Design review of a nanobody against a Pseudomonas DNA methylase

The starting design was a 124-residue nanobody that sat with its CDR2 and CDR3 loops across two helices and a strand of a Pseudomonas DNA methylase. All structures and binding outcomes here were computed, and none was measured. Residues are numbered sequentially along each chain, not by an antibody scheme.

Target sequence: MPPKHRPLPAWHKQRARELRTTATDAEVRLWYCLRSGRLGGLKFRRQHPLPPYILDFYCEAAKLAVELDGSQHGGEDDAARTLDLEREGIMVLRFWNDQALKETEAVLQEIYRVASERIALLTL

Starting nanobody: QVQLQESGGGLVQAGGSLRLSCAASEHSSSIKTMGWFRQAPGKEREFVAAILWGDGRTYYADSVKGRFTISRDNAKRTQYLQMSSLKPEDTAVYYCAANRYQTTGLYDSWWHYWGQGTQVTVSS

The two are predicted to dock like this:
Amino acid sequence: MPPKHRPLPAWHKQRARELRTTATDAEVRLWYCLRSGRLGGLKFRRQHPLPPYILDFYCEAAKLAVELDGSQHGGEDDAARTLDLEREGIMVLRFWNDQALKETEAVLQEIYRVASERIALLTL
Amino acid sequence: QVQLQESGGGLVQAGGSLRLSCAASEHSSSIKTMGWFRQAPGKEREFVAAILWGDGRTYYADSVKGRFTISRDNAKRTQYLQMSSLKPEDTAVYYCAANRYQTTGLYDSWWHYWGQGTQVTVSS
């Protein structure tokens, strides 16, 4: 007899744990560099919720989301998500996972440059 | 200095098709995204479509989705906008735009380089 109606309360917790444990090496590498204001004092958050979406990395001061992409992207849902975020004034800056791993310094420089330009424009 | 040159505009009957082209100068190796905006008389310039140069992902405004297709030719440093099922409401000056970052942008202030524009007129 199947157990009666006890929700599997771990379903959401297990999914959240799986997402954290399957984070790519690229995401871990980039977060190490972004955390604690390490990139020029910019304050980034990891896995920032903005329902119905979750942003890989988000800097509120710059209204800037940084997203890491694997090789399988480009569906309508991905494009719609990006444009939804832009309608909220959030710029989405994208890098390949390979870029973040192999060209980390260049990626960080670009993130800093974009964030700085955004902050300057938003405080005018 | 990056320079963008549009071509292919003109007069067309409603329901017809046009193909716009935009070639980037030889100094365009820093371009990461190309796209199109349009401006009808008395209206603000609005986003039409974008293509990320590295991976070919495309983005479309809701008003043109399914009717317009953006594409690129890396060897010629040229992007194309194939416009089909044209409506009188598509009448505008169409501007080629480019961005140094791998990002799209609904807002024209997010783009770094601009062409001079090409007129598209759709008659009833």
């Amino acid at each position: 007899m199947p157990p009666k109606h006890r929700p599997l309360p771990a379903w959401h917790k297990q999914r959240a744990r799986e997402l954290r444990t399957t984070a790519t090496d690229a995401e871990v590498r980039l977060w190490y560099c972004l955390r604690s204001g390490r990139l020029g004092g910019l304050k980034f958050r990891r896995q920032h919720p903005l329902p119905p979406y979750i942003l890989d990395f988000y800097c509120e001061a710059a209204k800037l989301a940084v997203e890491l992409d694997g090789s399988q992207h480009g569906g309508e849902d991905d494009a719609a998500r990006t444009l939804d975020l832009e309608r909220e004034g959030i710029m989405v800056l994208r890098f390949w996972n390979d870029q973040a791993l192999k060209e980390t310094e260049a990626v960080l420089q670009e993130i800093y440059r974009v964030a700085s330009e955004r902050i300057a424009l938003l405080t005018l | 200095q990056v320079q963008l040159q549009e071509s292919g505009g003109g007069l067309v009957q409603a329901g017809g098709s046009l193909r716009l082209s935009c070639a980037a100068s030889e100094h365009s190796s820093s371009i990461k995204t190309m796209g199109w905006f349009r401006q009808a008389p008395g209206k603000e310039r609005e986003f039409v479509a974008a293509i990320l140069w590295g991976d070919g992902r495309t983005y479309y405004a809701d008003s043109v989705k399914g009717r317009f297709t953006i594409s690129r030719d890396n060897a010629k440093r040229t992007q194309y906008l194939q416009m089909s099922s044209l409506k009188p409401e598509d009448t505008a000056v169409y501007y080629c735009a480019a961005n140094r970052y791998q990002t799209t942008g609904l807002y024209d202030s997010w783009w770094h380089y601009w062409g001079q524009g090409t007129q598209v007129t759709v008659s009833s």

In CDR3, R100 formed a salt bridge with target E117, and Y101 lay along the same helix. Binder Q102 and T103 hydrogen-bonded to the target's strand, while binder T104, L106, Y107 and W110 gathered around target E86 on the other helix. In CDR2, D55 rested on target W96, R57 paired with target D69 and D78, and Y59 leaned on target A79 and T82. Each mutant was compared with the template, the best design up to that point.

Y101D was predicted to impair binding severely. The tyrosine had covered target E110, R113, V114 and E117 and hydrogen-bonded to E117. Aspartate kept only the packing against V114 and brought a negative charge close to E117, while binder Q102 and T103 lost their bonds to the strand. A new bond from the Q102 backbone to target E110 apparently could not offset the lost surface and the charge repulsion.

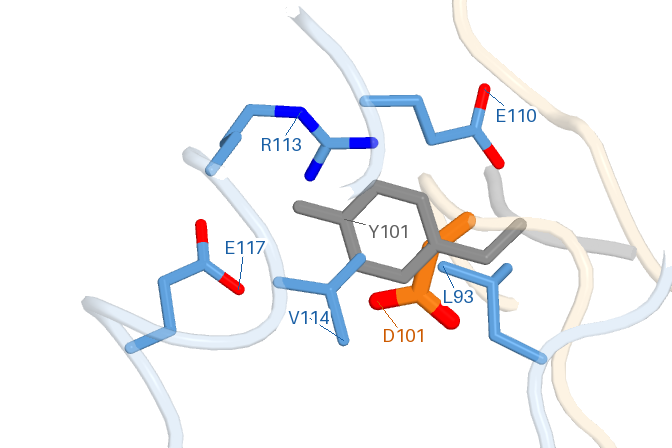
Y101D, with the old side chain in gray, the new one in orange, and target L93, E110, R113, V114 and E117 in blue. These views use one predicted model apiece and draw its polar contacts as dashes; only those that persist from model to model count as bonds in the text.

W53V came out far behind in the prediction. This CDR2 tryptophan had no consistent contact with the target, yet the mutant could not be placed reliably. The contacts do not explain the result, though the large ring may have supported the binder's own loops.

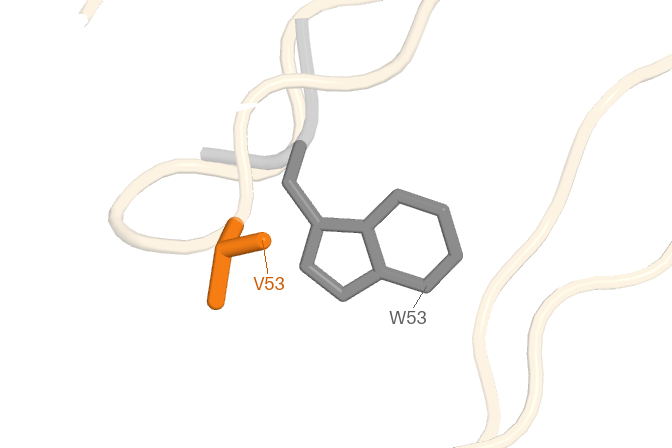
W53V, with no target residue near enough to be drawn.

R57Y+Y59S+Q102W+T104Y was predicted to diminish binding sharply. The edits removed the charge that paired with target D69 and D78, the ring against target A79 and T82, and the threonine bonded to target E86. They also put a bulky side chain where the binder's backbone met that of target R94. No dependable complex emerged, and no single edit could be blamed.

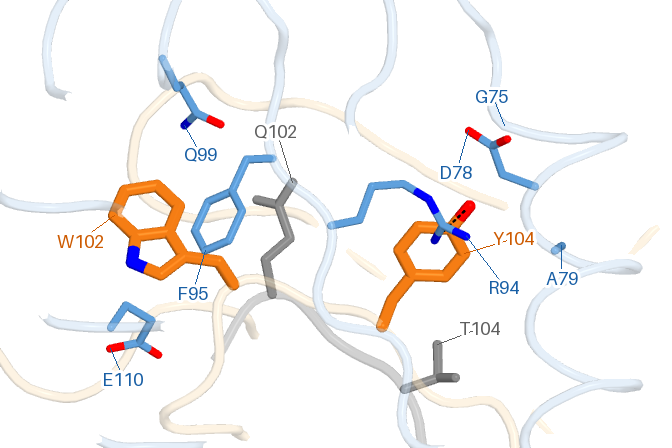
Q102W and T104Y among target residues including D78, A79, R94, F95 and E110.

T103I was predicted to improve binding. The CDR3 threonine had touched target M91 and hydrogen-bonded to the backbone of target V92. Isoleucine gave up that bond but reached both M91 and L93 on the target's strand, suggesting that this hydrophobic patch was better served by a nonpolar side chain. Binder Y59 also gained a hydrogen bond to target D78, and the backbone of binder G105 gained one to target E86. This mutant became the template.

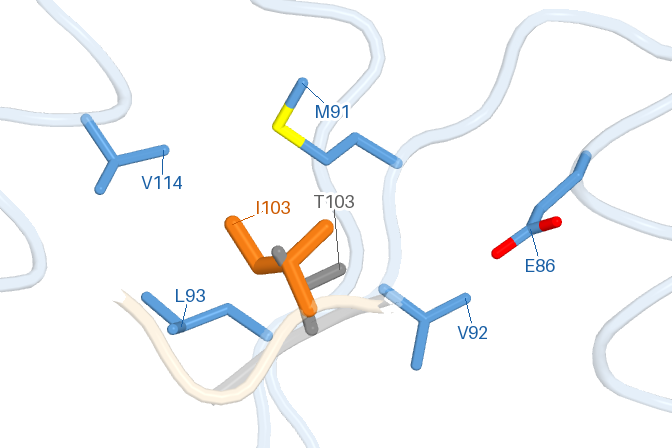
T103I beside target E86, M91, V92, L93 and V114.

L52T+R57L+I103L+Y107Q fell far behind the new template in the prediction. Binder L52 had only grazed target R94, but R57 had held salt bridges to target D69 and D78, I103 had covered the hydrophobic patch, and Y107 had bonded to the backbone of target E86 and R87. The mutant had no trustworthy placement. Losing the charge or the tyrosine could have been responsible, so leucine at binder position 103 could not be judged separately.

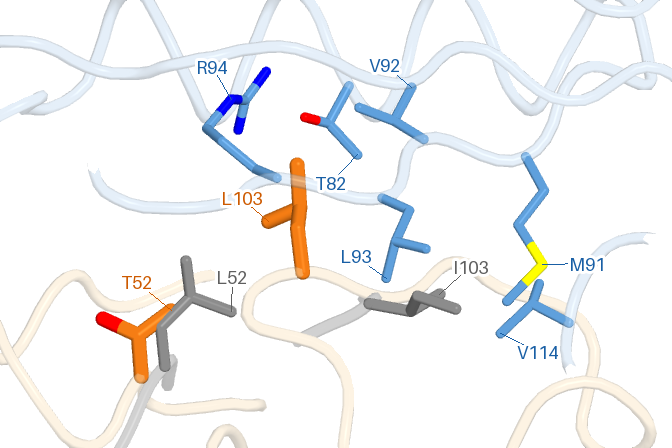
I103L and L52T with target T82, M91, V92, L93, R94 and V114.

L52Y+T58S+Y59F+T104P was predicted to boost binding. Phenylalanine at binder position 59 lost the hydrogen bond to target D78, but kept target A79 and T82 and added L83. Proline at 104 exchanged a hydrogen bond to target E86 for close contact with T82 and E86, and may also have stiffened CDR3. Binder Y52 made no lasting contact, and S58, like the threonine before it, only brushed target A79. Elsewhere, binder D55 gained a hydrogen bond to target W96, and W110 lost touch with target I90. A better nonpolar fit against the helix is a plausible reason, although no edit was tested alone. All four were carried into the template alongside T103I.

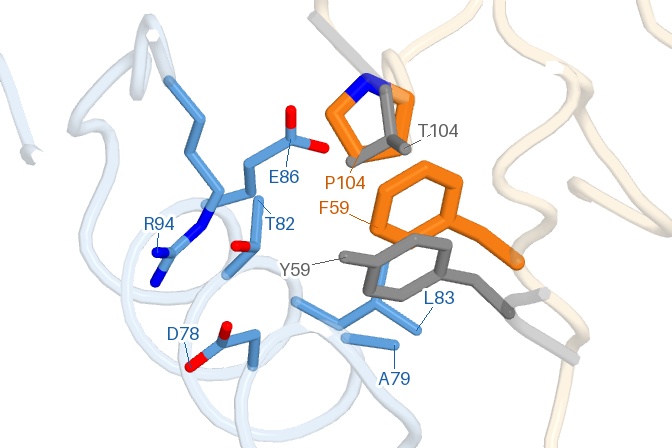
Y59F and T104P near target D78, A79, T82, L83, E86 and R94.

For F59Y+L106R+Y107N+W110N, the prediction was greatly impaired binding. Binder L106, Y107 and W110 had surrounded target E86, with the tryptophan extending to target G89 and M91. The mutant sat differently: its R106 lay against target W96, N107 had no stable partner, and N110 only skimmed target R94. The restored Y59 left its helix site to meet target Q99 and hydrogen-bond to target E103. Replacing three large, mostly nonpolar side chains together probably dismantled the anchor for the earlier orientation.

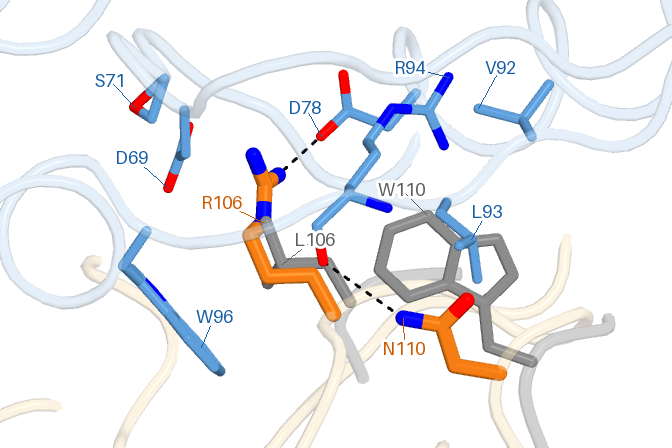
W110N and L106R, with the old binder laid onto the new pose, near target residues including D69, D78, R94 and W96.

R100Y was predicted to diminish binding greatly. The CDR3 arginine had formed a salt bridge with target E117 despite lying near the positive target R113. Tyrosine removed both the attraction and the possible repulsion, and the nanobody's position became uncertain. The salt bridge seems to have been worth more than the nearby like charge cost.

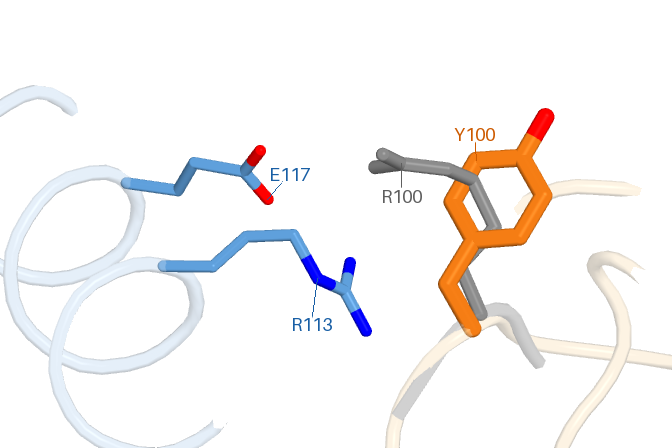
R100Y laid onto the template's pose, beside target R113 and E117.

R57G+G105A+L106H+Y107V came out a long way behind in the prediction. In this template, R57 paired with target D69 and rested on target W96, while the backbones of binder G105 and L106 both bonded to target E86. The edits stripped away the arginine, added a methyl group to a possibly tight turn, made position 106 more polar and removed the hydroxyl at 107. With no reliable complex, their effects could not be separated.

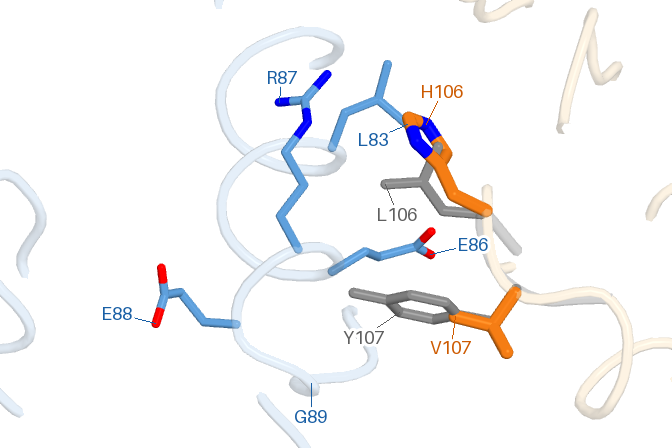
L106H and Y107V laid onto the template's pose, near target L83, E86, R87, E88 and G89.

Y107D was predicted to impair binding heavily. The tyrosine had lain against target E86 and hydrogen-bonded to the backbone of E86 and R87, near the end of their helix. Aspartate is much shorter and normally cannot donate a hydrogen bond, so it was probably a poor partner for the carbonyl oxygens exposed there. The mutant found no convincing position on the target.

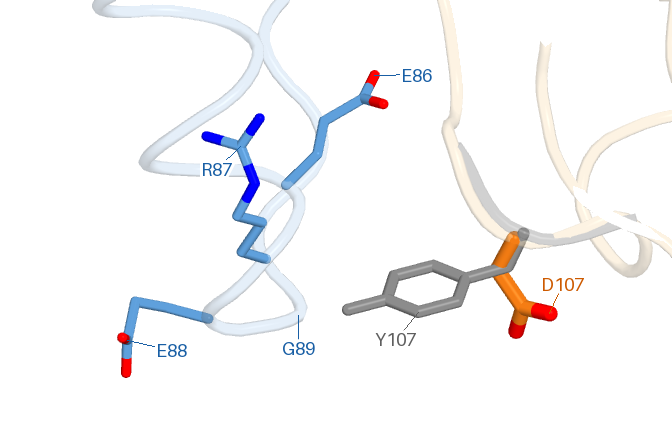
Y107D laid onto the template's pose, beside target E86, R87, E88 and G89.

With Y107R, predicted binding diminished steeply. Arginine has the length and the hydrogen-bond donors to reach the backbone of target E86 and R87, yet no well-defined complex formed. Since neither charge replaced tyrosine, the site probably depended on a flat ring holding its donor in a particular place.

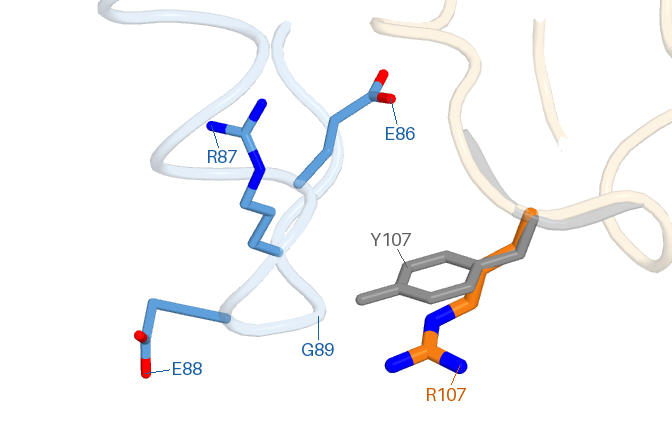
Y107R overlaid on the template's pose, with target residues E86 through G89.

Y107Q came out far behind the template in the prediction. Glutamine kept the hydrogen bond to the backbone of target E86, but lost the bond to target R87 and the ring's contact with E86. Binder F59 also slipped away from target T82 and L83. A neutral donor thus reproduced only part of the tyrosine's role, and the ring may have helped seat the nanobody along the whole helix.

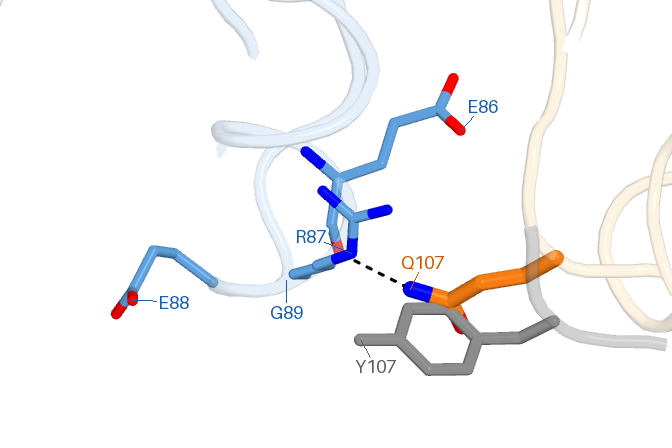
Y107Q next to target E86, R87, E88 and G89.

L106E was predicted to impair binding drastically. The CDR3 leucine had nestled among target L83, E86 and R87 while its backbone bonded to E86. Glutamate could in principle have paired with R87, but it would also have put a negative charge beside E86 and against the nonpolar L83. That mismatch is a likely cause, though the mutant's placement was too uncertain to show it.

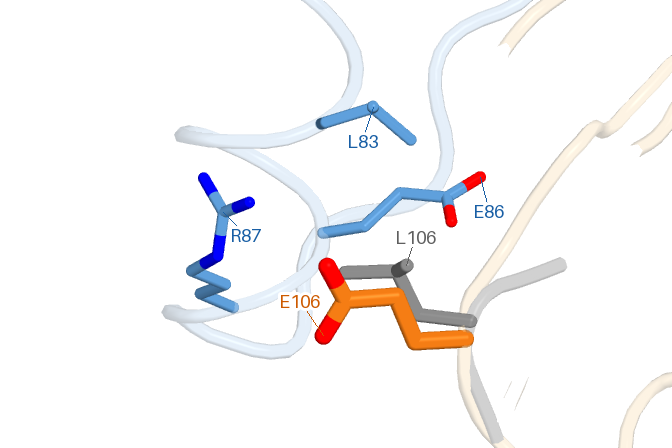
L106E laid onto the template's pose, among target L83, E86 and R87.

The prediction put R57H+S58Y+Y101F+G105N far behind. Histidine was unlikely to preserve the salt bridge to target D69, and phenylalanine lacked the hydroxyl for bonding to target E117. The other edits added bulk at a serine that had scarcely met target A79 and at the glycine whose backbone bonded to target E86. No credible arrangement resulted, and the value of the Y101 hydroxyl alone remained unknown.

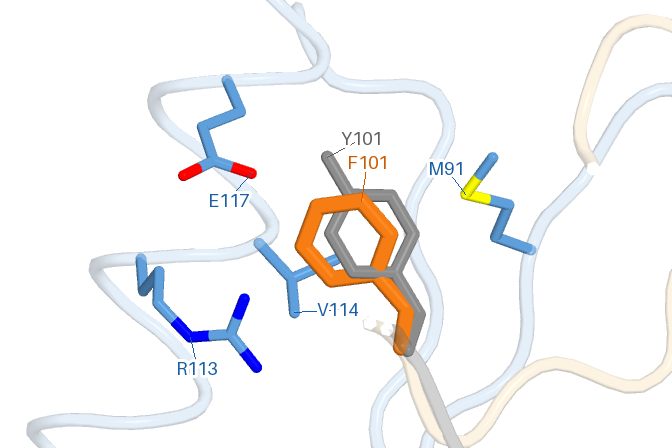
Y101F laid onto the template's pose, near target M91, R113, V114 and E117.

R57K+Y101L+L106Q+W110Q was predicted to diminish binding severely. Lysine kept the charge that had faced target D69, but the other edits removed the ring against target V114 and E117, the leucine against target L83, and the indole over target G89 and M91. The mutant could not be positioned with confidence, plausibly because so much nonpolar surface disappeared at once.

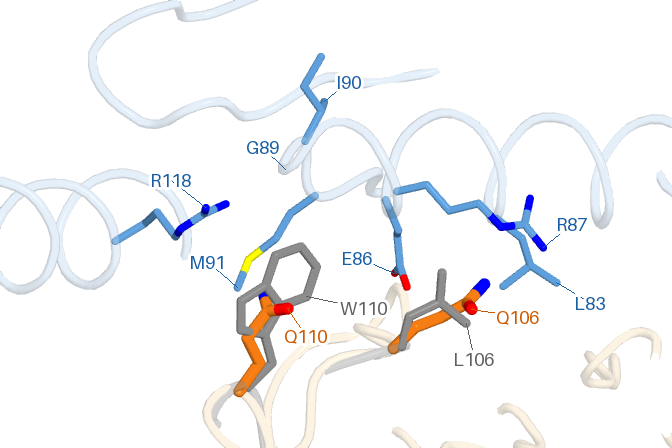
L106Q and W110Q laid onto the template's pose, with target L83, E86, R87, G89, I90, M91 and R118.

L106R strongly impaired predicted binding. In place of the leucine among target L83, E86 and R87, arginine offered a possible partner for E86 but a like charge for R87, and no settled complex was found. Together with the glutamate result, this suggested that the site favored a compact hydrophobic group lying on L83 and the carbon stems of its charged neighbors.

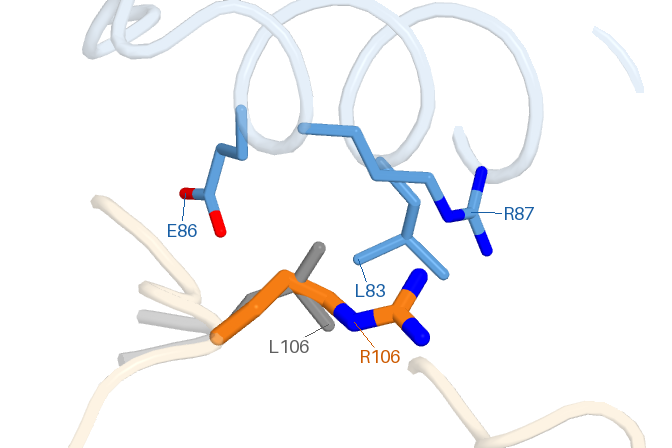
L106R overlaid on the template's pose, beside target L83, E86 and R87.

D55Q+Y101E+P104A+G105S came out behind by a wide margin in the prediction. Binder D55 had touched and hydrogen-bonded to target W96, and P104 and G105 had fitted against the helix carrying target E86. Glutamate at 101 would have placed an acid near target E117, as aspartate had, while replacing proline and glycine may have reshaped the loop. The mutant lacked a reliable structure on the target, so these causes remained conjecture.

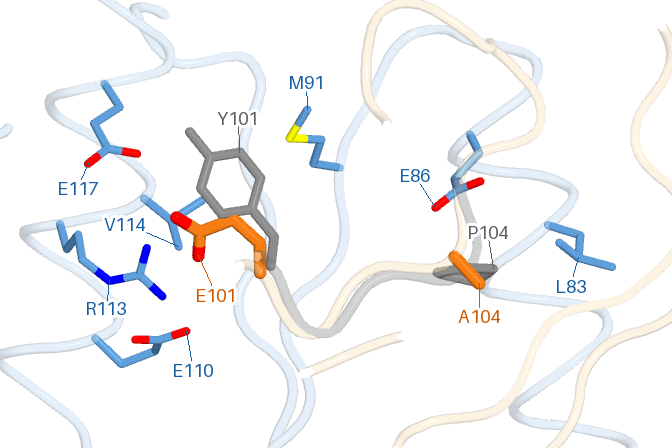
Y101E and P104A laid onto the template's pose, near target residues including L83, E86, R113, V114 and E117.

The best design overall carried L52Y+T58S+Y59F+T103I+T104P. It came out far ahead of the starting nanobody in the prediction, and its interface was modelled with confidence.

Final nanobody: QVQLQESGGGLVQAGGSLRLSCAASEHSSSIKTMGWFRQAPGKEREFVAAIYWGDGRSFYADSVKGRFTISRDNAKRTQYLQMSSLKPEDTAVYYCAANRYQIPGLYDSWWHYWGQGTQVTVSS

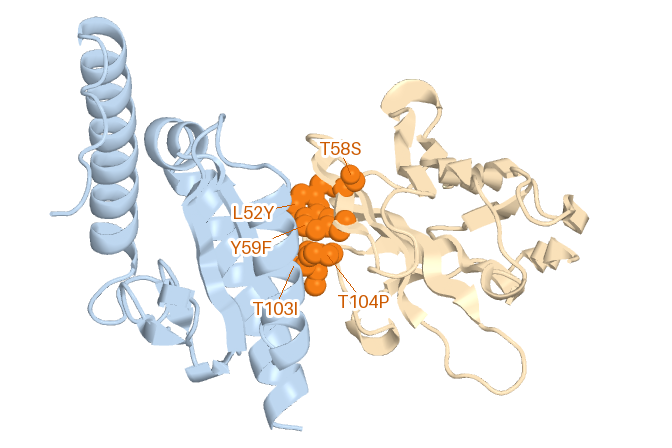
The whole final complex, with the target in pale blue, the binder in pale orange and the side chains that differ from the start as orange spheres.

The predictions favored a binder that laid nonpolar side chains on the target's helix from A79 to R87 and on its strand at M91 and L93. Isoleucine at binder position 103 was the one gain traced to a single edit. Binder F59 and P104 fitted the helix, but their benefit was seen only as a set with Y52 and S58. Around target E86, the favored arrangement was a hydrophobic leucine at 106, a tyrosine at 107 supplying both ring and hydroxyl, and backbone hydrogen bonds from G105 and L106, with W110 reaching across to target M91. At target E117, the predictions favored a positive R100 and an aromatic Y101. Binder D55 and R57 held target W96 and D69, although these two, like G105 and W110, were never edited alone.

The predictions argued against either charge at binder positions 106 and 107, glutamine at 107, an acid at 101, trading R100 for tyrosine, and making several of the large CDR3 side chains polar together. They also favored keeping binder W53, even though it made no steady contact with the target.